Antibody substitutions against a bacterial DUF2190 family protein

The surface that this antibody Fv covers on a bacterial DUF2190 family protein is mostly loop, with a little helix and strand. It mixes valines and leucines with several threonines and a few charged side chains.

Target sequence: MANLTASRPDQQKDGILLDVDLAPATKVFSGSIVSTNAAGFAKKGADVAGEKFAGVAMETADSNIAAQSYVRVWREGSFSFPIVGATQAAVGKPVYAVDDNVVGLTTTNLVLVGTVVKFVSATEVRVKI

Starting design: VH: QVQLQESGPGLVKPSETLSLTCTVSGFSLSDYDWHWVRQAPGKGLEWLGVIHKLGYTDYNTPFTSRLTISVDTSKNQFSLKLSSVTAADTAVYYCARARRYSLDHWGQGTLVTVSS VL: EIVLTQSPDFQSVTPKEKVTITCRASQSVYKYLHWYQQKPDQSPKLLIKHIDELESGIPSRFSGSGSGTDFTLTINSLEAEDAATYYCQQALGQYLTFGQGTKLEIK

A model of the two together, with the target as the first chain:
Amino acid sequence: MANLTASRPDQQKDGILLDVDLAPATKVFSGSIVSTNAAGFAKKGADVAGEKFAGVAMETADSNIAAQSYVRVWREGSFSFPIVGATQAAVGKPVYAVDDNVVGLTTTNLVLVGTVVKFVSATEVRVKI
Amino acid sequence: QVQLQESGPGLVKPSETLSLTCTVSGFSLSDYDWHWVRQAPGKGLEWLGVIHKLGYTDYNTPFTSRLTISVDTSKNQFSLKLSSVTAADTAVYYCARARRYSLDHWGQGTLVTVSS
Amino acid sequence: EIVLTQSPDFQSVTPKEKVTITCRASQSVYKYLHWYQQKPDQSPKLLIKHIDELESGIPSRFSGSGSGTDFTLTINSLEAEDAATYYCQQALGQYLTFGQGTKLEIK
């Protein structure tokens, strides 16, 4: 039996931010959608099968620069994104990555970014990630 | 194998409700998204709406007050109701299966005429 | 609403020749553009998804290209059975829209 027999001491970390190791030769921009590839490395957000949303980049990071082997992402909060063809009825619906900038209500691989919390215009929504 | 078949009255009087059913064989309704599309005689395709596999609907803007799409999983059917019809609603009505908005299977279509 | 405008509306074509049909979107639909074929008195049939991905069973003489707002369907060596109306369709907006259609007839 491998169950615990005593309390496990652990240090809580703030869940709002996360550092994700960047894939080789990779640049992500501040404010962009960040995904992890199948190997668990951060890259630009995209509509790609098997990839997962990691967060919104807090700052620009480029793994070609020696001191920038990771990107810090927000994991919580709401952010504005460009969208295509939205109406007020989009509020409450999930949105998915089209690329590292744009979200869509109907994509192919359904890389979930979050839920629309505010309709701003047909081309802009606020999304809770 | 996937077969879609529209059924319902071919003639509907103005101001009444157009009601159609699509019977699906070969797949469960819960695995796909289900669309209604119409085509007025000699005209192009007009999307009416969808019921997504999770049960929520999206209706094209001109139809939001008149259109209801629903499903009956026990009969493997989904349905269209369009209220307050006029002659402008005369069209061939198609049901279609999709993954989201990629409509890869279509019924044969049924003509509905709105006339007094 | 995303408007798709096809060109031409109608084209009379000779067998074995190359045919192109264009579709222009009122705003970028990225790669989320599909093509359908509707033969006379038949239901529409999905030909191509995501600009250039041929659906299973579609002859290789059909191809798609383009990006963003400008898209092209090409039939490289037209056959008599290709006489049909062709529609583009965007799959990114909250509401699905079709182009107005392009009718091809054989001379």

All structures are predicted, and every change in binding is a computational model's assessment of those structures, not a measurement. The prefixes H: and L: mark the antibody's heavy and light chains, and target residues have none. Numbering runs sequentially along each chain. Each trial makes one substitution in the working design, the best variant up to that point.

What does H:Y101W do in CDR-H3? It is predicted to weaken binding greatly. H:Tyr101 rests against Thr106, whereas the tryptophan variant cannot be placed reliably on the target. The larger ring may not fit against this loop.

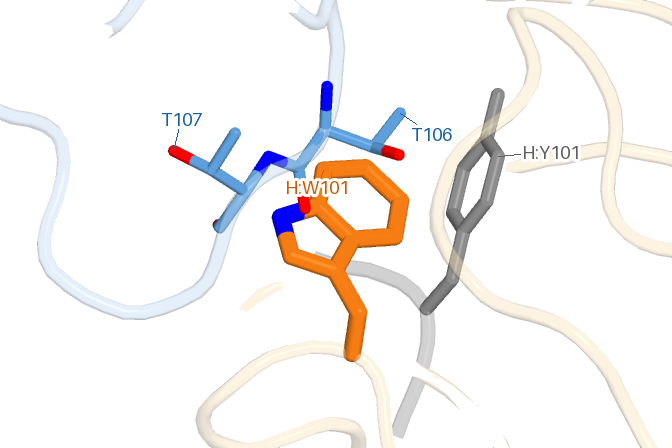
H:Y101W beside Thr106 and Thr107, with the old side chain gray, the new one orange and target residues blue. These views use one predicted model apiece and draw its polar contacts as dashes; the description keeps to bonds found in a majority of the models.

How does H:D58A fare in CDR-H2? The calculation strongly disfavors it. H:Asp58 forms a salt bridge with Lys93, and alanine has no charge to offer. The variant's binding geometry is uncertain, but losing that pairing is a likely cause.

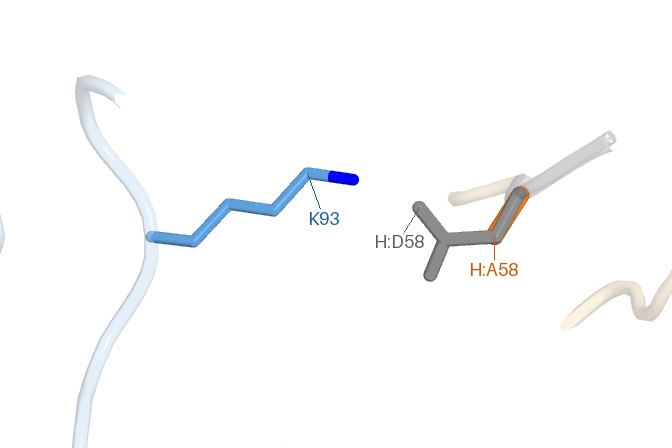
H:D58A near Lys93, with the variant laid onto the earlier design's pose.

What follows from L:A91L in CDR-L3? Predicted binding is much weaker. L:Ala91 hydrogen-bonds to Thr106 through its backbone, and no dependable complex emerges with leucine. A backbone so near the target may leave little room for a bigger side chain.

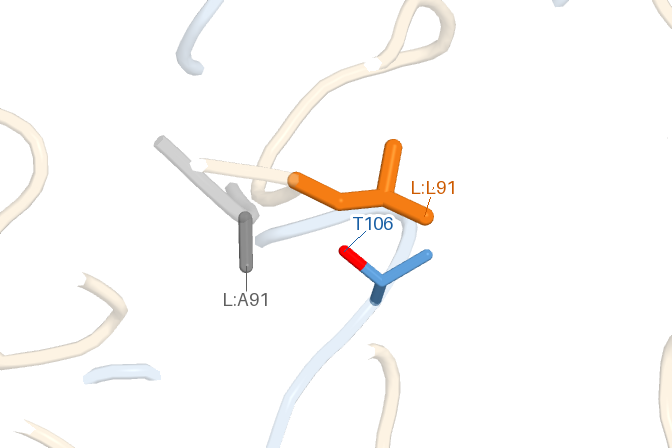
L:A91L beside Thr106.

Next door, what is the effect of L:L92W? It is heavily disfavored by the calculation. L:Leu92 touches Val84 and makes a backbone hydrogen bond to Thr106. Tryptophan may be too bulky here, though the modelled complex is too uncertain to establish a clash.

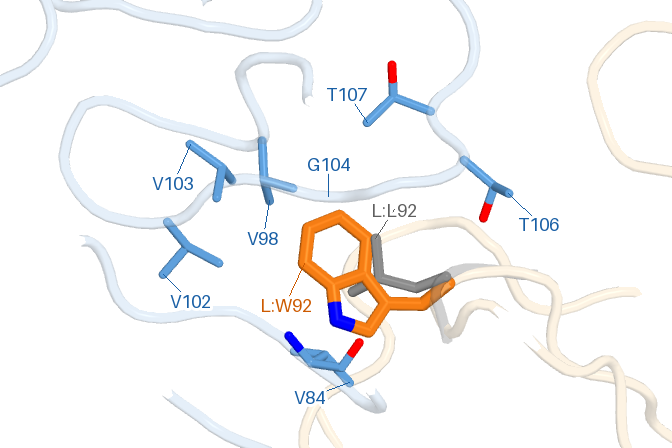
L:L92W among Val84, Val98, Val102 and Thr106, with the variant laid onto the earlier design's pose.

How does L:Y30V in CDR-L1 compare with the working design? It is predicted to weaken binding sharply. The ring of L:Tyr30 lies against Val98 and Val102, while the variant finds no convincing placement. Valine is hydrophobic but probably too short to cover that patch.

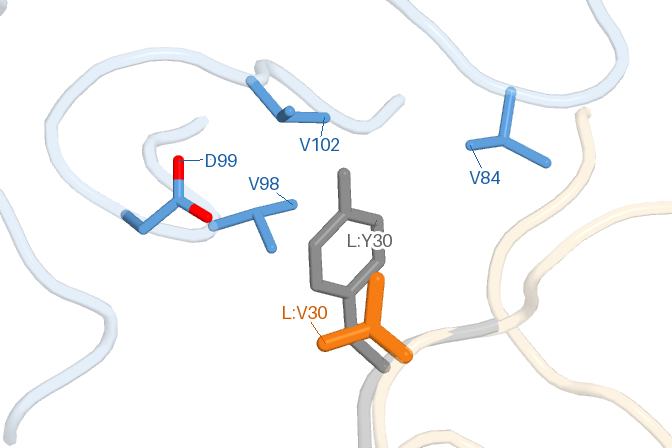
L:Y30V with Val84, Val98, Asp99 and Val102.

What about L:Y32R in the same loop? The calculation disfavors it by a wide margin. L:Tyr32 hydrogen-bonds to Asp47 and lies against Asp47, Val98 and Thr107. Arginine could in principle pair with the aspartate, yet it yields no trustworthy complex, suggesting that the ring's fit matters too.

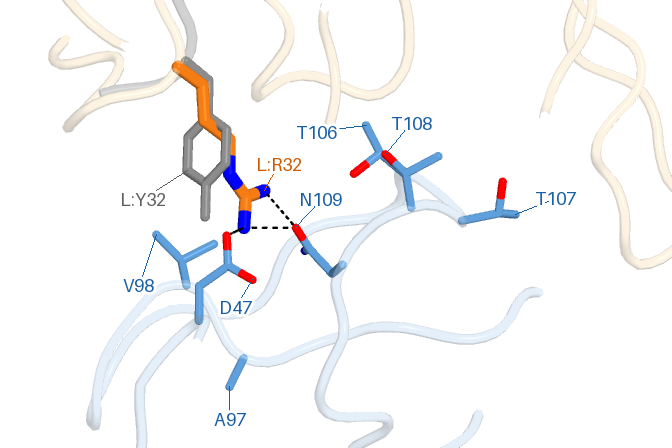
L:Y32R with Asp47, Val98, Thr107 and their neighbors.

Does L:A91T help or hurt? It is predicted to weaken binding severely. Threonine is smaller and more polar than leucine, but it also leaves the docking unresolved. Even a modest branch may disturb the approach of the L:Ala91 backbone to Thr106.

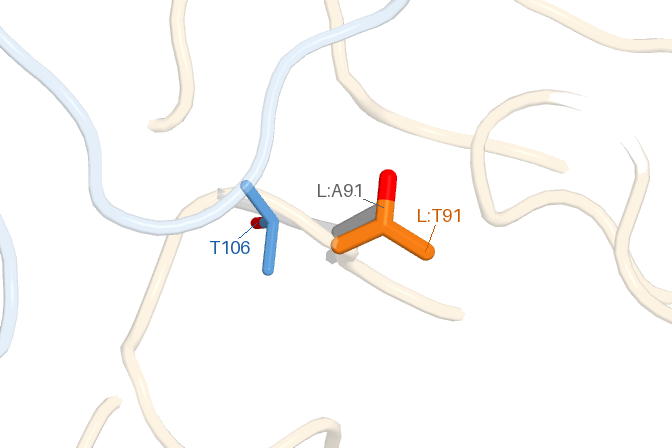
L:A91T beside Thr106.

What comes of H:D58I? This substitution is strongly disfavored in the calculation. Isoleucine cannot replace the salt bridge to Lys93, and the model settles on no reliable arrangement. Hydrophobic bulk appears to be no substitute for charge.

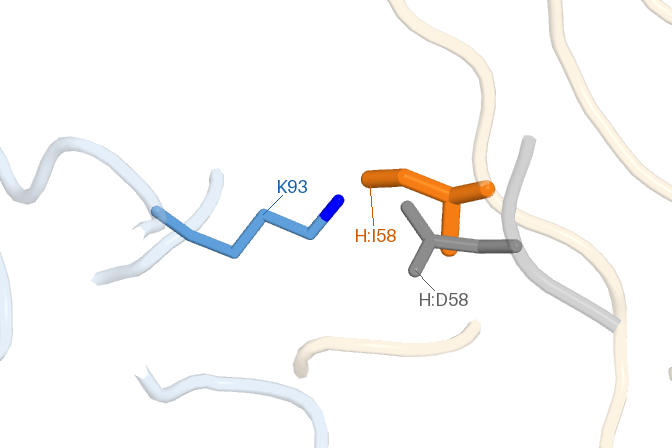
H:D58I near Lys93.

Where does L:L92I rank? It is predicted to strengthen binding greatly and enters the working design. Isoleucine keeps the Val84 contact, although the backbone hydrogen bond to Thr106 is absent from this model. Elsewhere, H:Tyr56 comes against Lys93, L:Tyr32 stops packing against Asp47, and L:His50 lets go of Thr108. Branching closer to the backbone may seat the loop differently, but these mixed changes do not explain so large a gain.

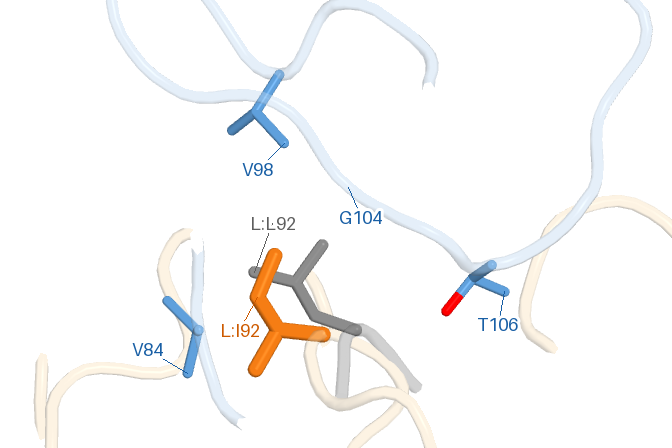
L:L92I with Val84, Val98, Gly104 and Thr106.

What does H:T57D bring to CDR-H2? Predicted binding is essentially unchanged, so threonine stays. Both residues hydrogen-bond to Lys93 through the backbone, which may be why the side chain matters little. L:Tyr32 regains its packing against Asp47 without evident benefit.

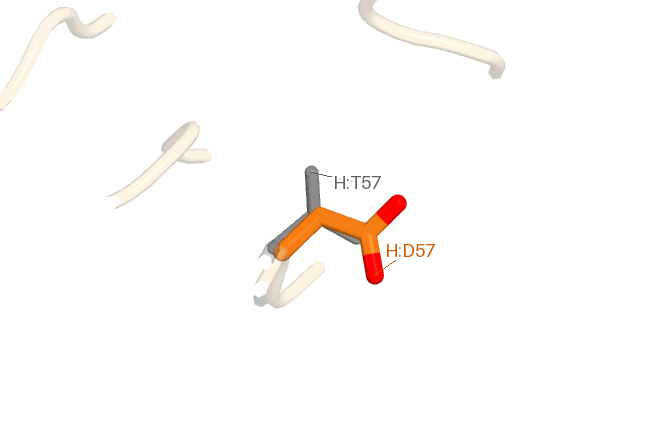
H:T57D, with no target residue close enough to be drawn.

How does the interface respond to H:D58R? Binding is predicted to be far weaker. The acid that pairs with Lys93 becomes a positive side chain, and the complex is no longer well defined. Repulsion plausibly adds to the loss of the salt bridge.

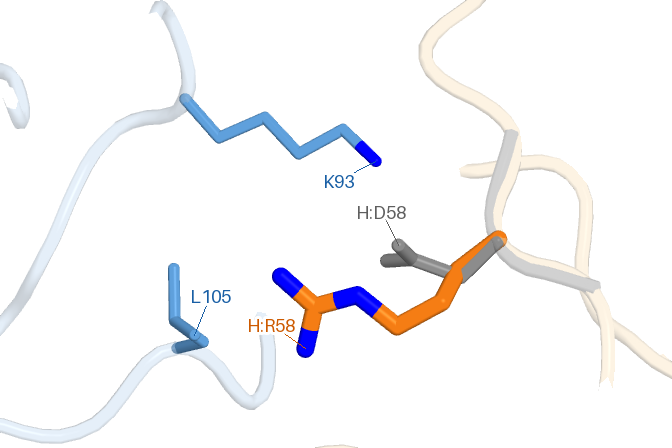
H:D58R near Lys93 and Leu105, with the variant laid onto the earlier design's pose.

What happens with L:G93A in CDR-L3? The calculation favors it, and it is carried forward with L:L92I. Glycine only grazes Val84, Gly85 and Thr106, whereas alanine makes a backbone hydrogen bond to Thr106. Meanwhile, L:Tyr30 loses a contact with Val84. Alanine is less flexible than glycine and may steady the loop in a suitable shape.

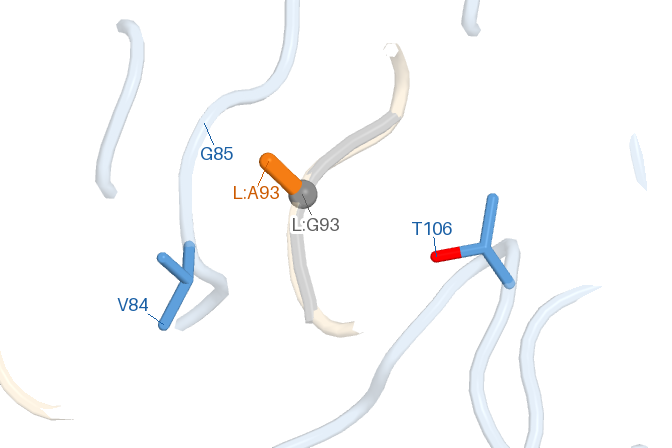
L:G93A with Val84, Gly85 and Thr106.

What is the result of H:R99D in CDR-H3? It is predicted to strengthen binding substantially and joins the working design. The arginine has no consistent partner on the target, while aspartate hydrogen-bonds to Asn109. H:Lys53 now bonds to Asn109 as well, and H:Arg100 settles against Thr107 and bonds to its backbone, although L:Ala93 loses its bond to Thr106. A short acid may help organize these basic side chains around the target loop.

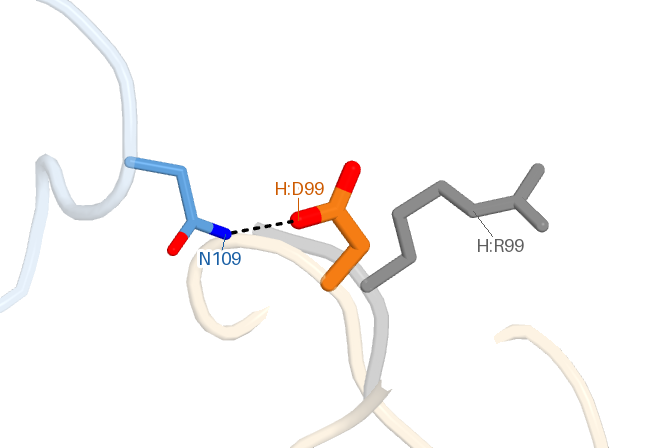
H:R99D beside Asn109.

How is H:D58N received? The calculation strongly disfavors it. Asparagine has nearly the shape of aspartate but cannot form a salt bridge with Lys93, and its complex is unreliable. Together with alanine, isoleucine and arginine, it points to negative charge as the requirement here.

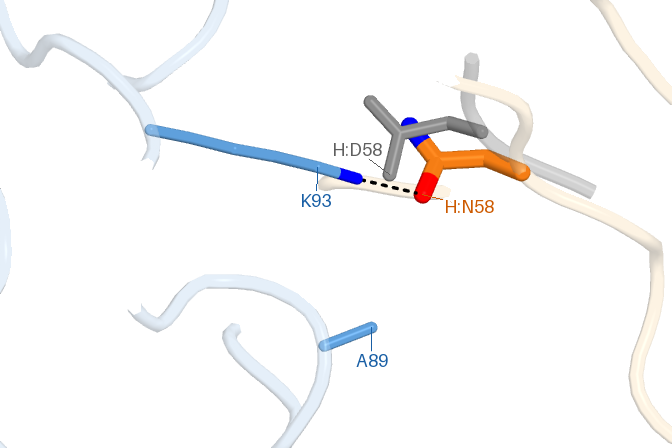
H:D58N with Ala89 and Lys93.

What difference does L:A91R make? It is predicted to weaken binding considerably. Arginine leans on Thr106, but the backbone hydrogen bond is gone. H:Tyr101 and L:His50 gain contact with Thr108, while H:Lys53 and H:Asp99 lose Asn109 and H:Arg100 loses a salt bridge to Asp47. The added bulk seems to shift the heavy chain away from its polar partners.

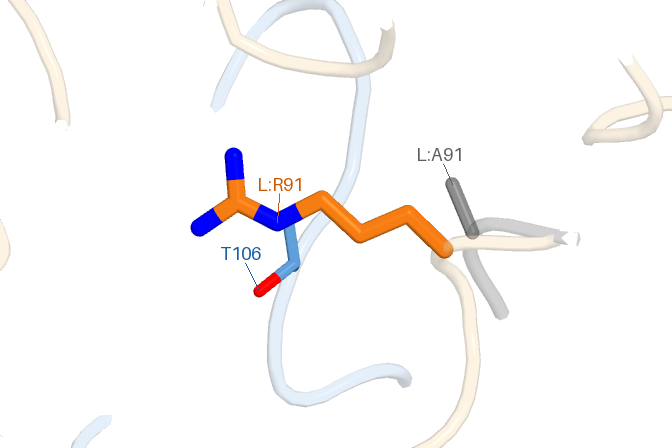
L:A91R beside Thr106.

And how does L:A91V do? It too is heavily disfavored by the calculation, so alanine stays. Valine merely brushes Thr106, without the backbone bond. L:His50 engages Thr108 and L:Ala93 meets Gly85, but the same heavy-chain links to Asn109 and Asp47 disappear. Every replacement tried here is larger than alanine, making limited space the simplest inference.

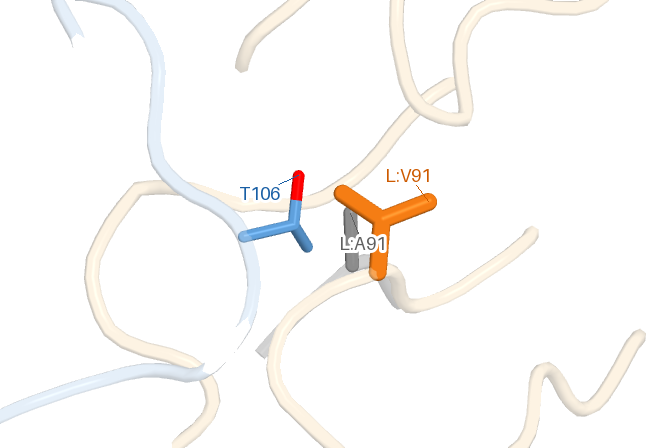
L:A91V beside Thr106.

The best design overall carries L:L92I, L:G93A and H:R99D. Its interface is modelled with confidence, and it is predicted to bind far more strongly than the starting design.

Final design: VH: QVQLQESGPGLVKPSETLSLTCTVSGFSLSDYDWHWVRQAPGKGLEWLGVIHKLGYTDYNTPFTSRLTISVDTSKNQFSLKLSSVTAADTAVYYCARADRYSLDHWGQGTLVTVSS VL: EIVLTQSPDFQSVTPKEKVTITCRASQSVYKYLHWYQQKPDQSPKLLIKHIDELESGIPSRFSGSGSGTDFTLTINSLEAEDAATYYCQQAIAQYLTFGQGTKLEIK

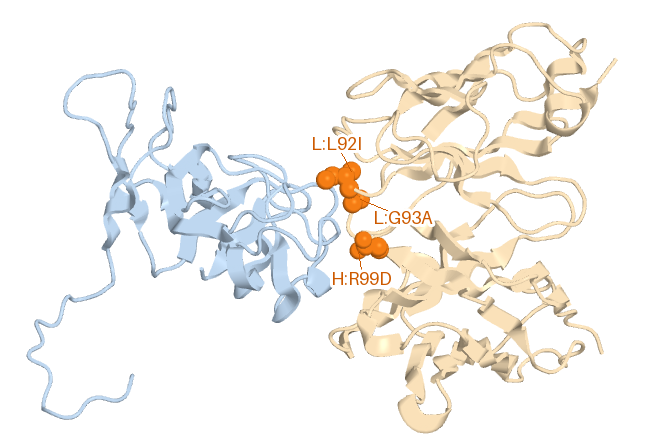
The whole final complex, with the target pale blue, the binder pale orange and side chains that differ from the start as orange spheres.

Against this target, the predictions favor short acids at H:Asp58, facing Lys93, and H:Asp99, which shares Asn109 with H:Lys53. They favor tyrosine rings at L:Tyr30 and L:Tyr32 over Val98, and at H:Tyr101 against Thr106. In CDR-L3 they prefer compact residues: L:Ala91 with its backbone at Thr106, and L:Ile92 and L:Ala93 against Val84. The modelled interface also rests on H:Arg100, which reaches Asp47, Thr107, Thr108 and Leu110, and on L:Gln94 and L:Tyr95 around Thr87, though no trial varies these.

The changes to avoid, according to the predictions, are removing or reversing the charge of H:Asp58, enlarging L:Ala91, putting tryptophan at L:92 or H:101, and trading the CDR-L1 rings for valine at L:30 or arginine at L:32.